Q: The target is a DUF296 domain-containing protein from a candidate division WOR-3 bacterium, and the binder is an antibody Fv.

Target sequence: MEIKKINSELFFIRLEKNEEIINSLKDFATKNKIKGAFFWGIGAGKDFLIGYYDLKKKKYLKRKIKKECEIVSFLGNISHGKNEIFVHTHIIIADKNFKIFGGHLFSAFVSVTLEIFLSKIKIKLKRQPFPEIGLNLITFKKYHQ

Starting design: VH: EVQLVESGGGLVQPGGSLRLSCAASGFTLSDYIMHWVRQAPGKGLEWVASIFPLADYTSYADSVKGRFTISADTSKNTAYLQMNSLRAEDTAVYYCAREFSQGFEYWGQGTLVTVSS VL: DIQMTQSPSSLSASVGDRVTITCRASQSIYSSLAWYQQKPGKAPKLLIYSASILQSGVPSRFSGSRSGTDFTLTISSLQPEDFATYYCQQKYTTQATFGQGTKVEIK

Predicted complex (target, then binder):
Amino acid sequence: MEIKKINSELFFIRLEKNEEIINSLKDFATKNKIKGAFFWGIGAGKDFLIGYYDLKKKKYLKRKIKKECEIVSFLGNISHGKNEIFVHTHIIIADKNFKIFGGHLFSAFVSVTLEIFLSKIKIKLKRQPFPEIGLNLITFKKYHQ
Amino acid sequence: EVQLVESGGGLVQPGGSLRLSCAASGFTLSDYIMHWVRQAPGKGLEWVASIFPLADYTSYADSVKGRFTISADTSKNTAYLQMNSLRAEDTAVYYCAREFSQGFEYWGQGTLVTVSS
Amino acid sequence: DIQMTQSPSSLSASVGDRVTITCRASQSIYSSLAWYQQKPGKAPKLLIYSASILQSGVPSRFSGSRSGTDFTLTISSLQPEDFATYYCQQKYTTQATFGQGTKVEIK
Repeated sequence: MEIKKINSELFFIRLEKNEEIINSLKDFATKNKIKGAFFWGIGAGKDFLIGYYDLKKKKYLKRKIKKECEIVSFLGNISHGKNEIFVHTHIIIADKNFKIFGGHLFSAFVSVTLEIFLSKIKIKLKRQPFPEIGLNLITFKKYHQ
Repeated sequence: EVQLVESGGGLVQPGGSLRLSCAASGFTLSDYIMHWVRQAPGKGLEWVASIFPLADYTSYADSVKGRFTISADTSKNTAYLQMNSLRAEDTAVYYCAREFSQGFEYWGQGTLVTVSS
Repeated sequence: DIQMTQSPSSLSASVGDRVTITCRASQSIYSSLAWYQQKPGKAPKLLIYSASILQSGVPSRFSGSRSGTDFTLTISSLQPEDFATYYCQQKYTTQATFGQGTKVEIK
């Protein structure tokens, strides 16, 4: 990966071919002690694992897309649970026939490049479990768990 | 703290089998790309295999394809290397490692495998 | 497979010397290169990742650079604790490969 700190609150991050996208952002956040962030990017990827959250079942429906695709929309946030960093990412991709897929990104690899701008958030973004939803959500309210 | 602890090494005859274990703590193993790297006595480092359990990916060095199988048990937070049809040239210290930005940040202490008559 | 040709295979230097170790990739790997230090009987330690980014906790006398397919590890002022073997490693493909190593001996 290539990293450029543009200013105190903004980074440019370029992921290179065969880097895994989610772990690369977790690694960046850990090394740079990111309290919270949001990010945007464009590029190309392969071997996508995307999901759709079924609220009734409290489960993700997952889909594998193994082909190389354009990453036409890539956005998310970085936040913290009790003992972990959350990289919450949604993606829109297009194949060589311009067919579109999208969803929650669990994993993908860079096929050419992925260019990311990341904006830091001055406070620690915290996630807590919401059992009625079945997900860890960003909240600024105190929860007694 | 992130820790990796290898086990299962020992003395084995040519053609024999061993299963190595890499017990992970301080992180969820299935979310990361894990590797086995070996080092023959007095020699350099050689990558052996990798696994990314979340994405159901494995990869092998040509020298071990068809003989070695990498796997993971998410309930035990443990990766495995099943080594079959062992040869004298497989004699090495075997390390497990966790990938970080295409490098290997966390390493175990290693476990010695000796293939000898 | 991508071959990593590391040079020299060994060197002797005095405390305070500037030490340079090189790795050449058999094809373009962009910045997908890491450097490791290994002391006898120990696991390797990551020094540099992404060709030039210093790992947390590694002294600033270590640096990495890239020129095309040539990669350089530099120790600006060699210290007694830097006596070790150094390896480069690529993972541009799913087939990771290491250089053969450079043994640094203090004179």

How does this design sit on the target?

A: The complexes are computer models, so structures and outcomes alike are predicted rather than measured. Numbering is sequential along each chain, not by an antibody scheme.

Heavy-chain Ile33, Phe52 and Leu54 rest against target strands bearing Leu49, Ser107 and Phe109. Heavy-chain Tyr32, Phe100 and Glu105 meet a helical stretch from target Asn23 to Lys31. Light-chain CDR-L1 and CDR-L3 join CDR-H3 at the target loop spanning Glu16 to Glu20, while CDR-L2 reaches target Met1 and Lys31. Each mutant is compared with the template, the best design so far.

Q: What does phenylalanine in place of heavy-chain Tyr57, in CDR-H2, do?

A: The mutant ranks worse and is dropped. The tyrosine has no lasting target contact, and the mutant cannot be placed reliably, so contacts do not explain the cost of losing the hydroxyl.

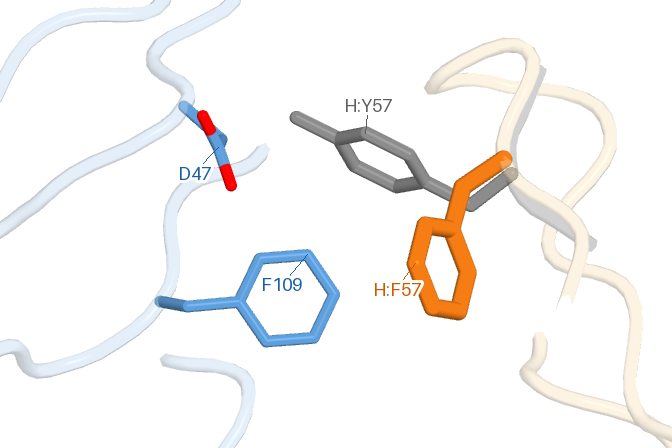
Phenylalanine in place of heavy-chain Tyr57, with the old side chain gray, the new one orange, and target Asp47 and Phe109 blue. Each close-up shows one of several predicted models, with close polar atoms joined by dashes; a bond that most other predictions lack is treated as absent in the text.

Q: And glutamine in place of heavy-chain Ala55, in the same loop?

A: It is predicted to bind far more tightly and becomes the template. Alanine only grazes target Lys64 and Ser107. Glutamine hydrogen-bonds to target Ser107 and the Asp47 backbone, and lies against Ser107 and Phe109. Its length and amide tip probably bridge a gap that a methyl group cannot. Light-chain Tyr49 also settles against target Lys31, although heavy-chain Ser101 and Gln102 and light-chain Ser32 lose hydrogen bonds to the target loop.

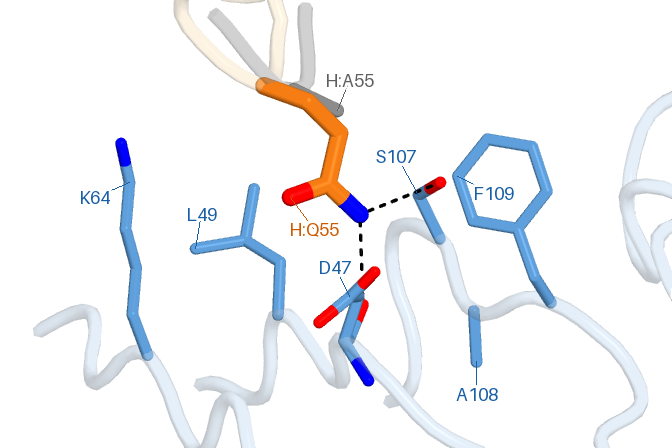
Glutamine in place of heavy-chain Ala55, with target Asp47, Ser107 and Phe109.

Q: What about aspartate in place of heavy-chain Gly26 and phenylalanine in place of heavy-chain Ser101?

A: The pair ranks worse, so the template stays. Position 26, in CDR-H1, makes no steady contact either way. In CDR-H3, phenylalanine trades a backbone hydrogen bond to target Asp27 for packing against Met1, Asp27 and Phe28. Light-chain hydrogen bonds to target Met1 and Lys31 also disappear, which may outweigh the added packing.

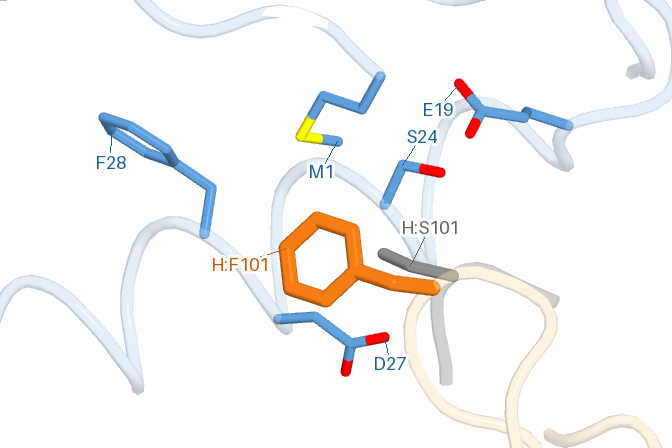
Phenylalanine in place of heavy-chain Ser101, with target Met1, Asp27 and Phe28.

Q: On the light chain, how do tryptophan in place of Tyr49 and tyrosine in place of Ser56 fare?

A: They rank about level with the template and are not kept. Tryptophan, at a framework position, retains the contact with target Lys31 and adds Met1. Position 56 merely shifts from brushing target Lys31 to brushing Lys33. Light-chain Gln55 loses its hydrogen bond to target Lys31, so gains and losses may cancel.

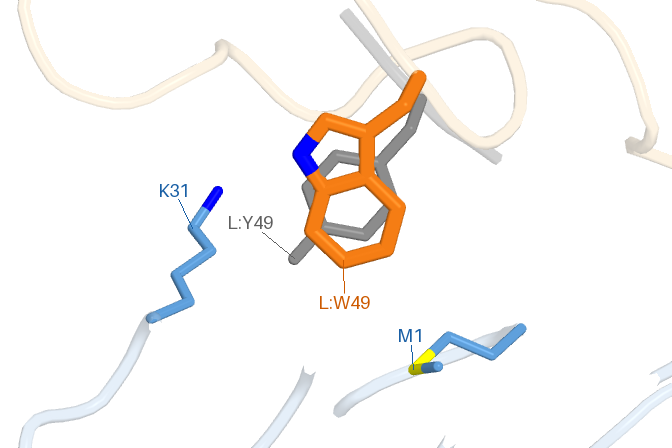
Tryptophan in place of light-chain Tyr49, with target Met1 and Lys31.

Q: What follows from tyrosine in place of heavy-chain Gln55 and tryptophan in place of light-chain Gln55?

A: Predicted binding is far weaker, and both glutamines stay. In the template, the heavy-chain one hydrogen-bonds to target Asp47 and Ser107, and the light-chain one to Lys31. Bulky rings may be unable to reproduce those bonds, but the mutant's placement is uncertain and neither mutation can be singled out.

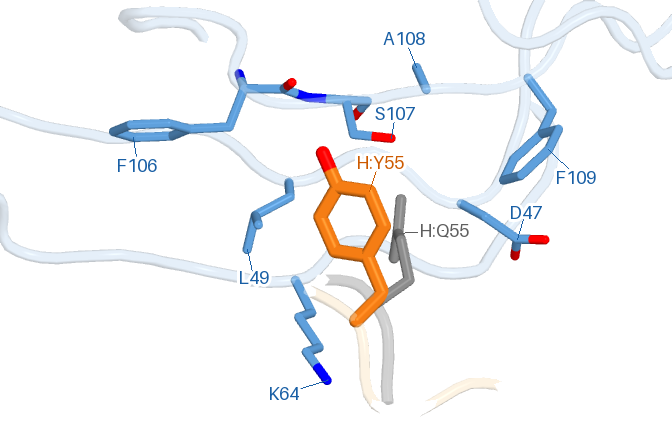
Tyrosine in place of heavy-chain Gln55, overlaid on the template's pose with target Asp47, Ser107 and Phe109.

Q: And tryptophan in place of light-chain Tyr49 with arginine in place of light-chain Tyr92?

A: This mutant ranks far worse and is discarded. In CDR-L3, Tyr92 rests on target Lys17 and bonds through its backbone to Asn18. No dependable arrangement emerges for the mutant. Since the tryptophan is tolerated in another pairing, suspicion falls on arginine near the positive lysine, though that is an inference.

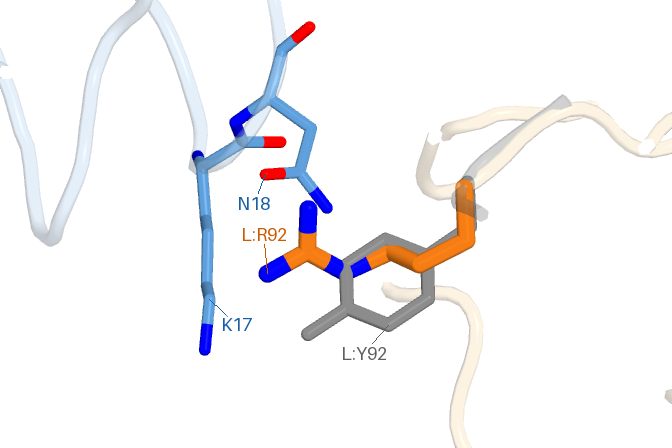
Arginine in place of light-chain Tyr92, overlaid on the template's pose with target Lys17 and Asn18.

Q: How about isoleucine in place of light-chain Tyr30, in CDR-L1?

A: It is predicted to bind more weakly, so tyrosine remains. Isoleucine presses against target Glu16, which tyrosine only skims. A hydrocarbon may simply be a poor neighbor for a carboxylate.

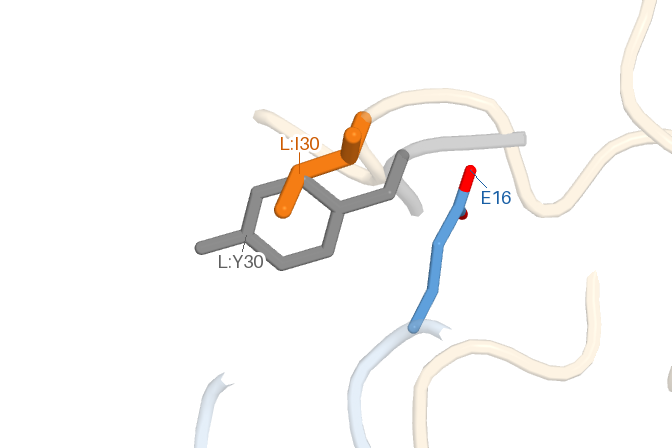
Isoleucine in place of light-chain Tyr30, with target Glu16.

Q: What of phenylalanine in place of light-chain Ile53 and serine in place of light-chain Thr93?

A: They are predicted to destabilize the complex greatly, and neither is kept. Ile53, in CDR-L2, nestles against target Met1 and Ile3, while light-chain Thr93 has no steady partner. A ring might crowd that hydrophobic patch, but there is no trustworthy model of the mutant to confirm it.

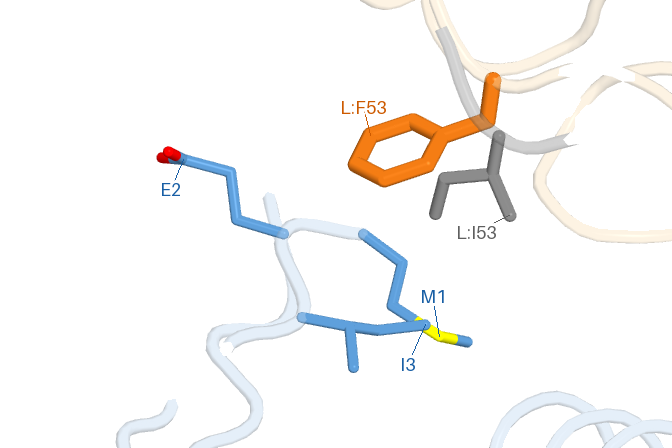
Phenylalanine in place of light-chain Ile53, with target Met1, Glu2 and Ile3.

Q: What happens with tyrosine in place of heavy-chain Leu54?

A: It ranks far worse, so leucine stays. Leucine makes a hydrophobic contact with target Leu49, whereas the mutant finds no convincing fit. The longer, rigid side chain is probably too large here.

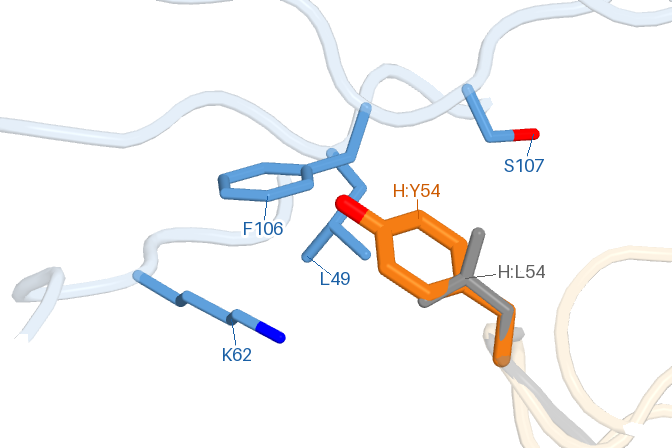
Tyrosine in place of heavy-chain Leu54, overlaid on the template's pose with target Leu49, Phe106 and Ser107.

Q: What about methionine in place of light-chain Tyr49?

A: Weaker binding is predicted, so tyrosine is retained. Its ring lies against target Lys31, whereas methionine holds no lasting contact. Since tryptophan also keeps that contact, a flat aromatic face seems to suit the lysine better than a flexible chain.

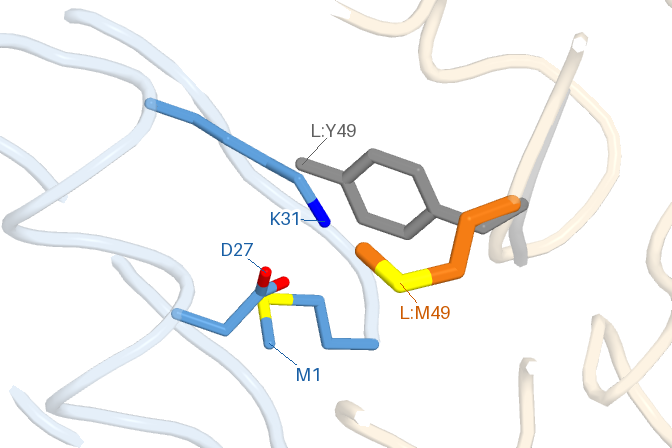
Methionine in place of light-chain Tyr49, with target Met1, Asp27 and Lys31.

Q: And arginine in place of heavy-chain Phe100 with alanine in place of light-chain Ser50?

A: Predicted binding is essentially unchanged, and the template stands. Arginine still lies against target Asp27 but exchanges packing on Lys31 for a hydrogen bond to Thr30. Alanine loses serine's bond to the target Met1 backbone, and light-chain Ser31 picks one up. These trades appear to balance.

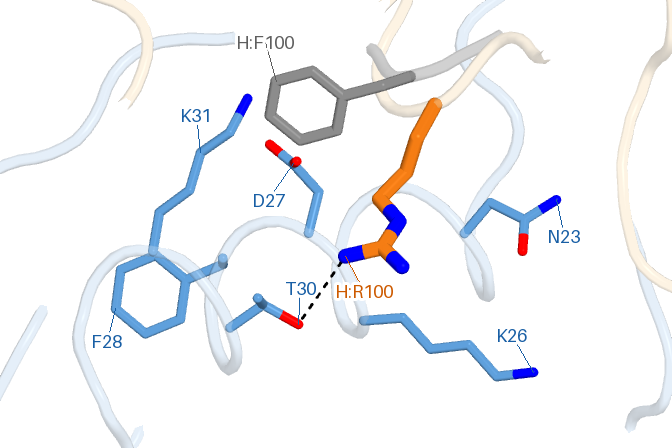
Arginine in place of heavy-chain Phe100, with target Asp27, Thr30 and Lys31.

Q: On the heavy chain, what comes of tryptophan in place of Tyr32 and phenylalanine in place of Leu54?

A: The mutant ranks far worse and is set aside. The original residues lean on target Asn23 and Leu49 respectively, and their replacements cannot be located with confidence. Both mutants with a ring at position 54 fare badly, suggesting limited room, although the tryptophan may contribute.

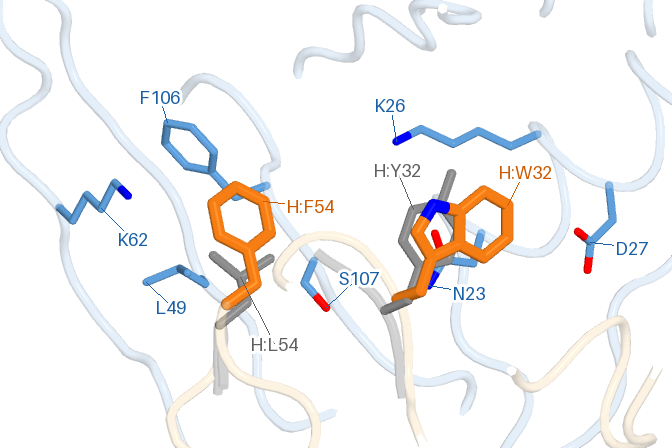
Phenylalanine in place of heavy-chain Leu54 and tryptophan in place of heavy-chain Tyr32, with target Leu49 and Asn23.

Q: How do phenylalanine in place of light-chain Tyr92 and aspartate in place of light-chain Thr93 fare?

A: Together they rank better and become the template. Phenylalanine keeps the backbone hydrogen bond to target Asn18 but no longer rests on Lys17. Aspartate just grazes target Asn18, and light-chain Tyr30 now lies against target Glu16. The loops may settle more comfortably, but these contacts do not clearly explain the gain or assign it to either mutation.

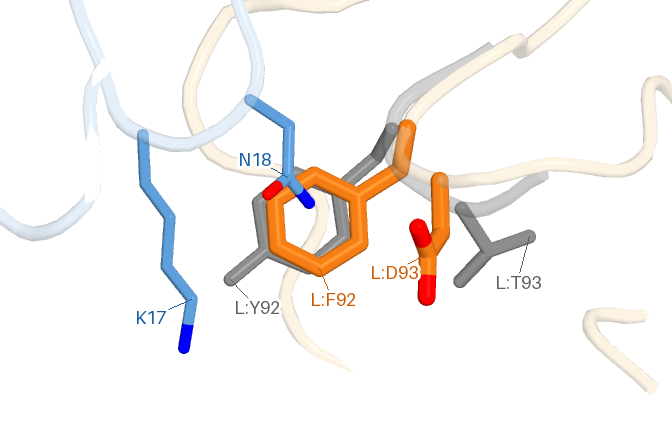
Phenylalanine in place of light-chain Tyr92 and aspartate in place of light-chain Thr93, with target Lys17 and Asn18.

Q: And arginine in place of both heavy-chain Tyr57 and heavy-chain Gln102?

A: The pair is predicted to stabilize the complex and is carried forward. Where tyrosine has no steady partner, Arg57 forms a salt bridge with target Asp47 and rests on Phe109. In CDR-H3, Arg102 keeps glutamine's contact with target Glu19, adding a salt bridge to Glu16 and a hydrogen bond to the Lys17 backbone. Long, positive side chains plausibly suit both acidic patches, though their separate contributions are unknown.

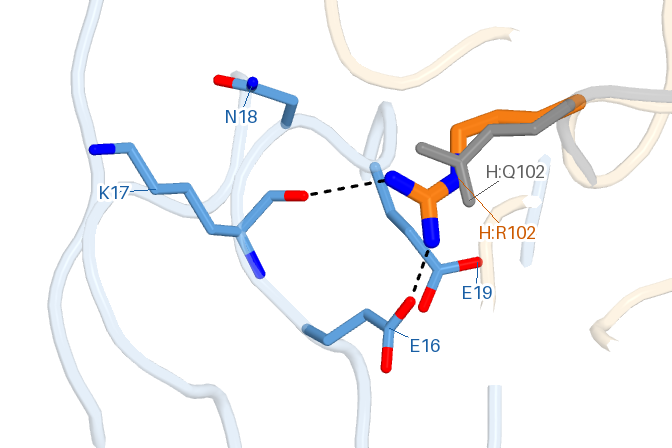
Arginine in place of heavy-chain Gln102, with target Glu16, Lys17 and Glu19.

Q: What of phenylalanine in place of heavy-chain Ile33 and aspartate in place of light-chain Ser32?

A: This mutant is predicted to bind more weakly and is dropped. Phenylalanine presses on target Phe109, which isoleucine now only brushes, while aspartate lacks serine's faint contact with target Glu16. Repulsion from that glutamate may outweigh the added packing.

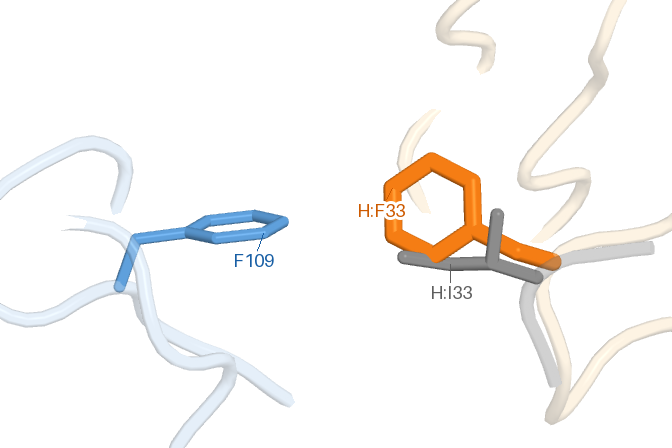
Phenylalanine in place of heavy-chain Ile33, with target Phe109.

Q: On the light chain, what about aspartate in place of Gln55 and serine in place of Ala96?

A: They rank far worse, leaving the template unchanged. Aspartate turns the hydrogen bond with target Lys31 into a salt bridge, and position 96, in CDR-L3, has no steady contact either way. Light-chain Tyr30 loses its packing on target Glu16, while heavy-chain Ile33 regains target Phe109. The contacts do not account for so large a drop.

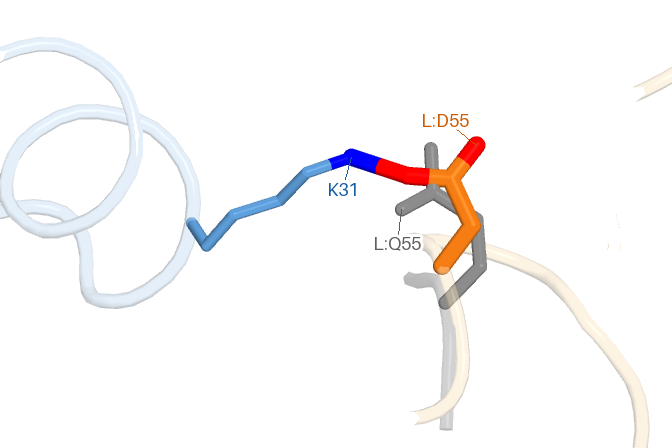
Aspartate in place of light-chain Gln55, with target Lys31.

Q: And aspartate in place of light-chain Ile29, in CDR-L1?

A: It is predicted to destabilize the complex, so isoleucine stays. Isoleucine only skims target Glu16, and aspartate has no lasting partner. Nearby, light-chain Ser31 and Phe92 lose their backbone hydrogen bonds to target Glu16 and Asn18. Isoleucine probably supports the loop from within, and heavy-chain gains, including a salt bridge from Arg102 to target Glu19, apparently do not compensate.

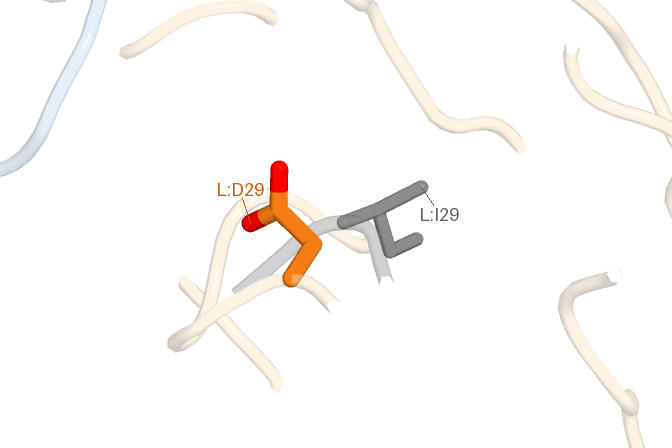
Aspartate in place of light-chain Ile29, with no target residue near enough to be drawn.

Q: Which design is best overall?

A: It carries heavy-chain Gln55, Arg57 and Arg102 with light-chain Phe92 and Asp93. It ranks far better than the start, and its interface is modeled with confidence.

Final design: VH: EVQLVESGGGLVQPGGSLRLSCAASGFTLSDYIMHWVRQAPGKGLEWVASIFPLQDRTSYADSVKGRFTISADTSKNTAYLQMNSLRAEDTAVYYCAREFSRGFEYWGQGTLVTVSS VL: DIQMTQSPSSLSASVGDRVTITCRASQSIYSSLAWYQQKPGKAPKLLIYSASILQSGVPSRFSGSRSGTDFTLTISSLQPEDFATYYCQQKFDTQATFGQGTKVEIK

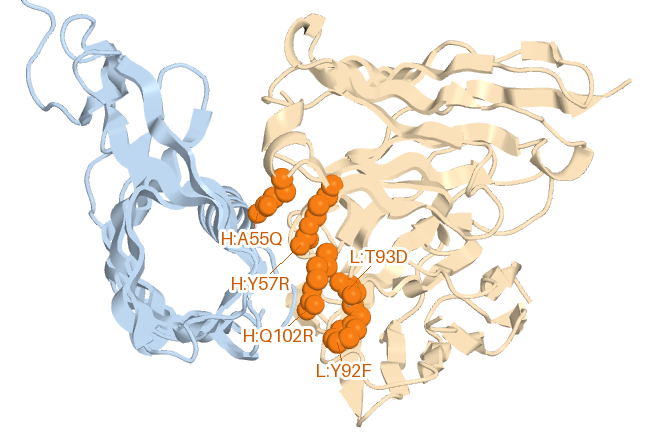
The whole final complex, with the target pale blue, the binder pale orange, and side chains that differ from the start as orange spheres.

Q: What does this target want from a binder?

A: Along the target strands, the predictions favor glutamine at heavy-chain position 55, the one gain traced to a single mutation, bonding to target Asp47 and Ser107. Beside it, they favor a compact leucine at position 54 against target Leu49. Arginines at heavy-chain positions 57 and 102, taken together, suit the negative charges of target Asp47 and Glu16.

On the light chain, they favor an aromatic ring at 49 and a neutral glutamine at 55 around target Lys31. Near the target loop, they favor light-chain Ile29 and Tyr30, with Phe92 and Asp93 as a pair.

They disfavor rings at heavy-chain position 54 and aspartate at light-chain position 29. Paired mutations also caution against rings at heavy-chain 55 and 101 or light-chain 53 and 55, arginine at light-chain 92, and aspartate at light-chain 32 or 55. Extra packing or a new salt bridge does not ensure tighter predicted binding.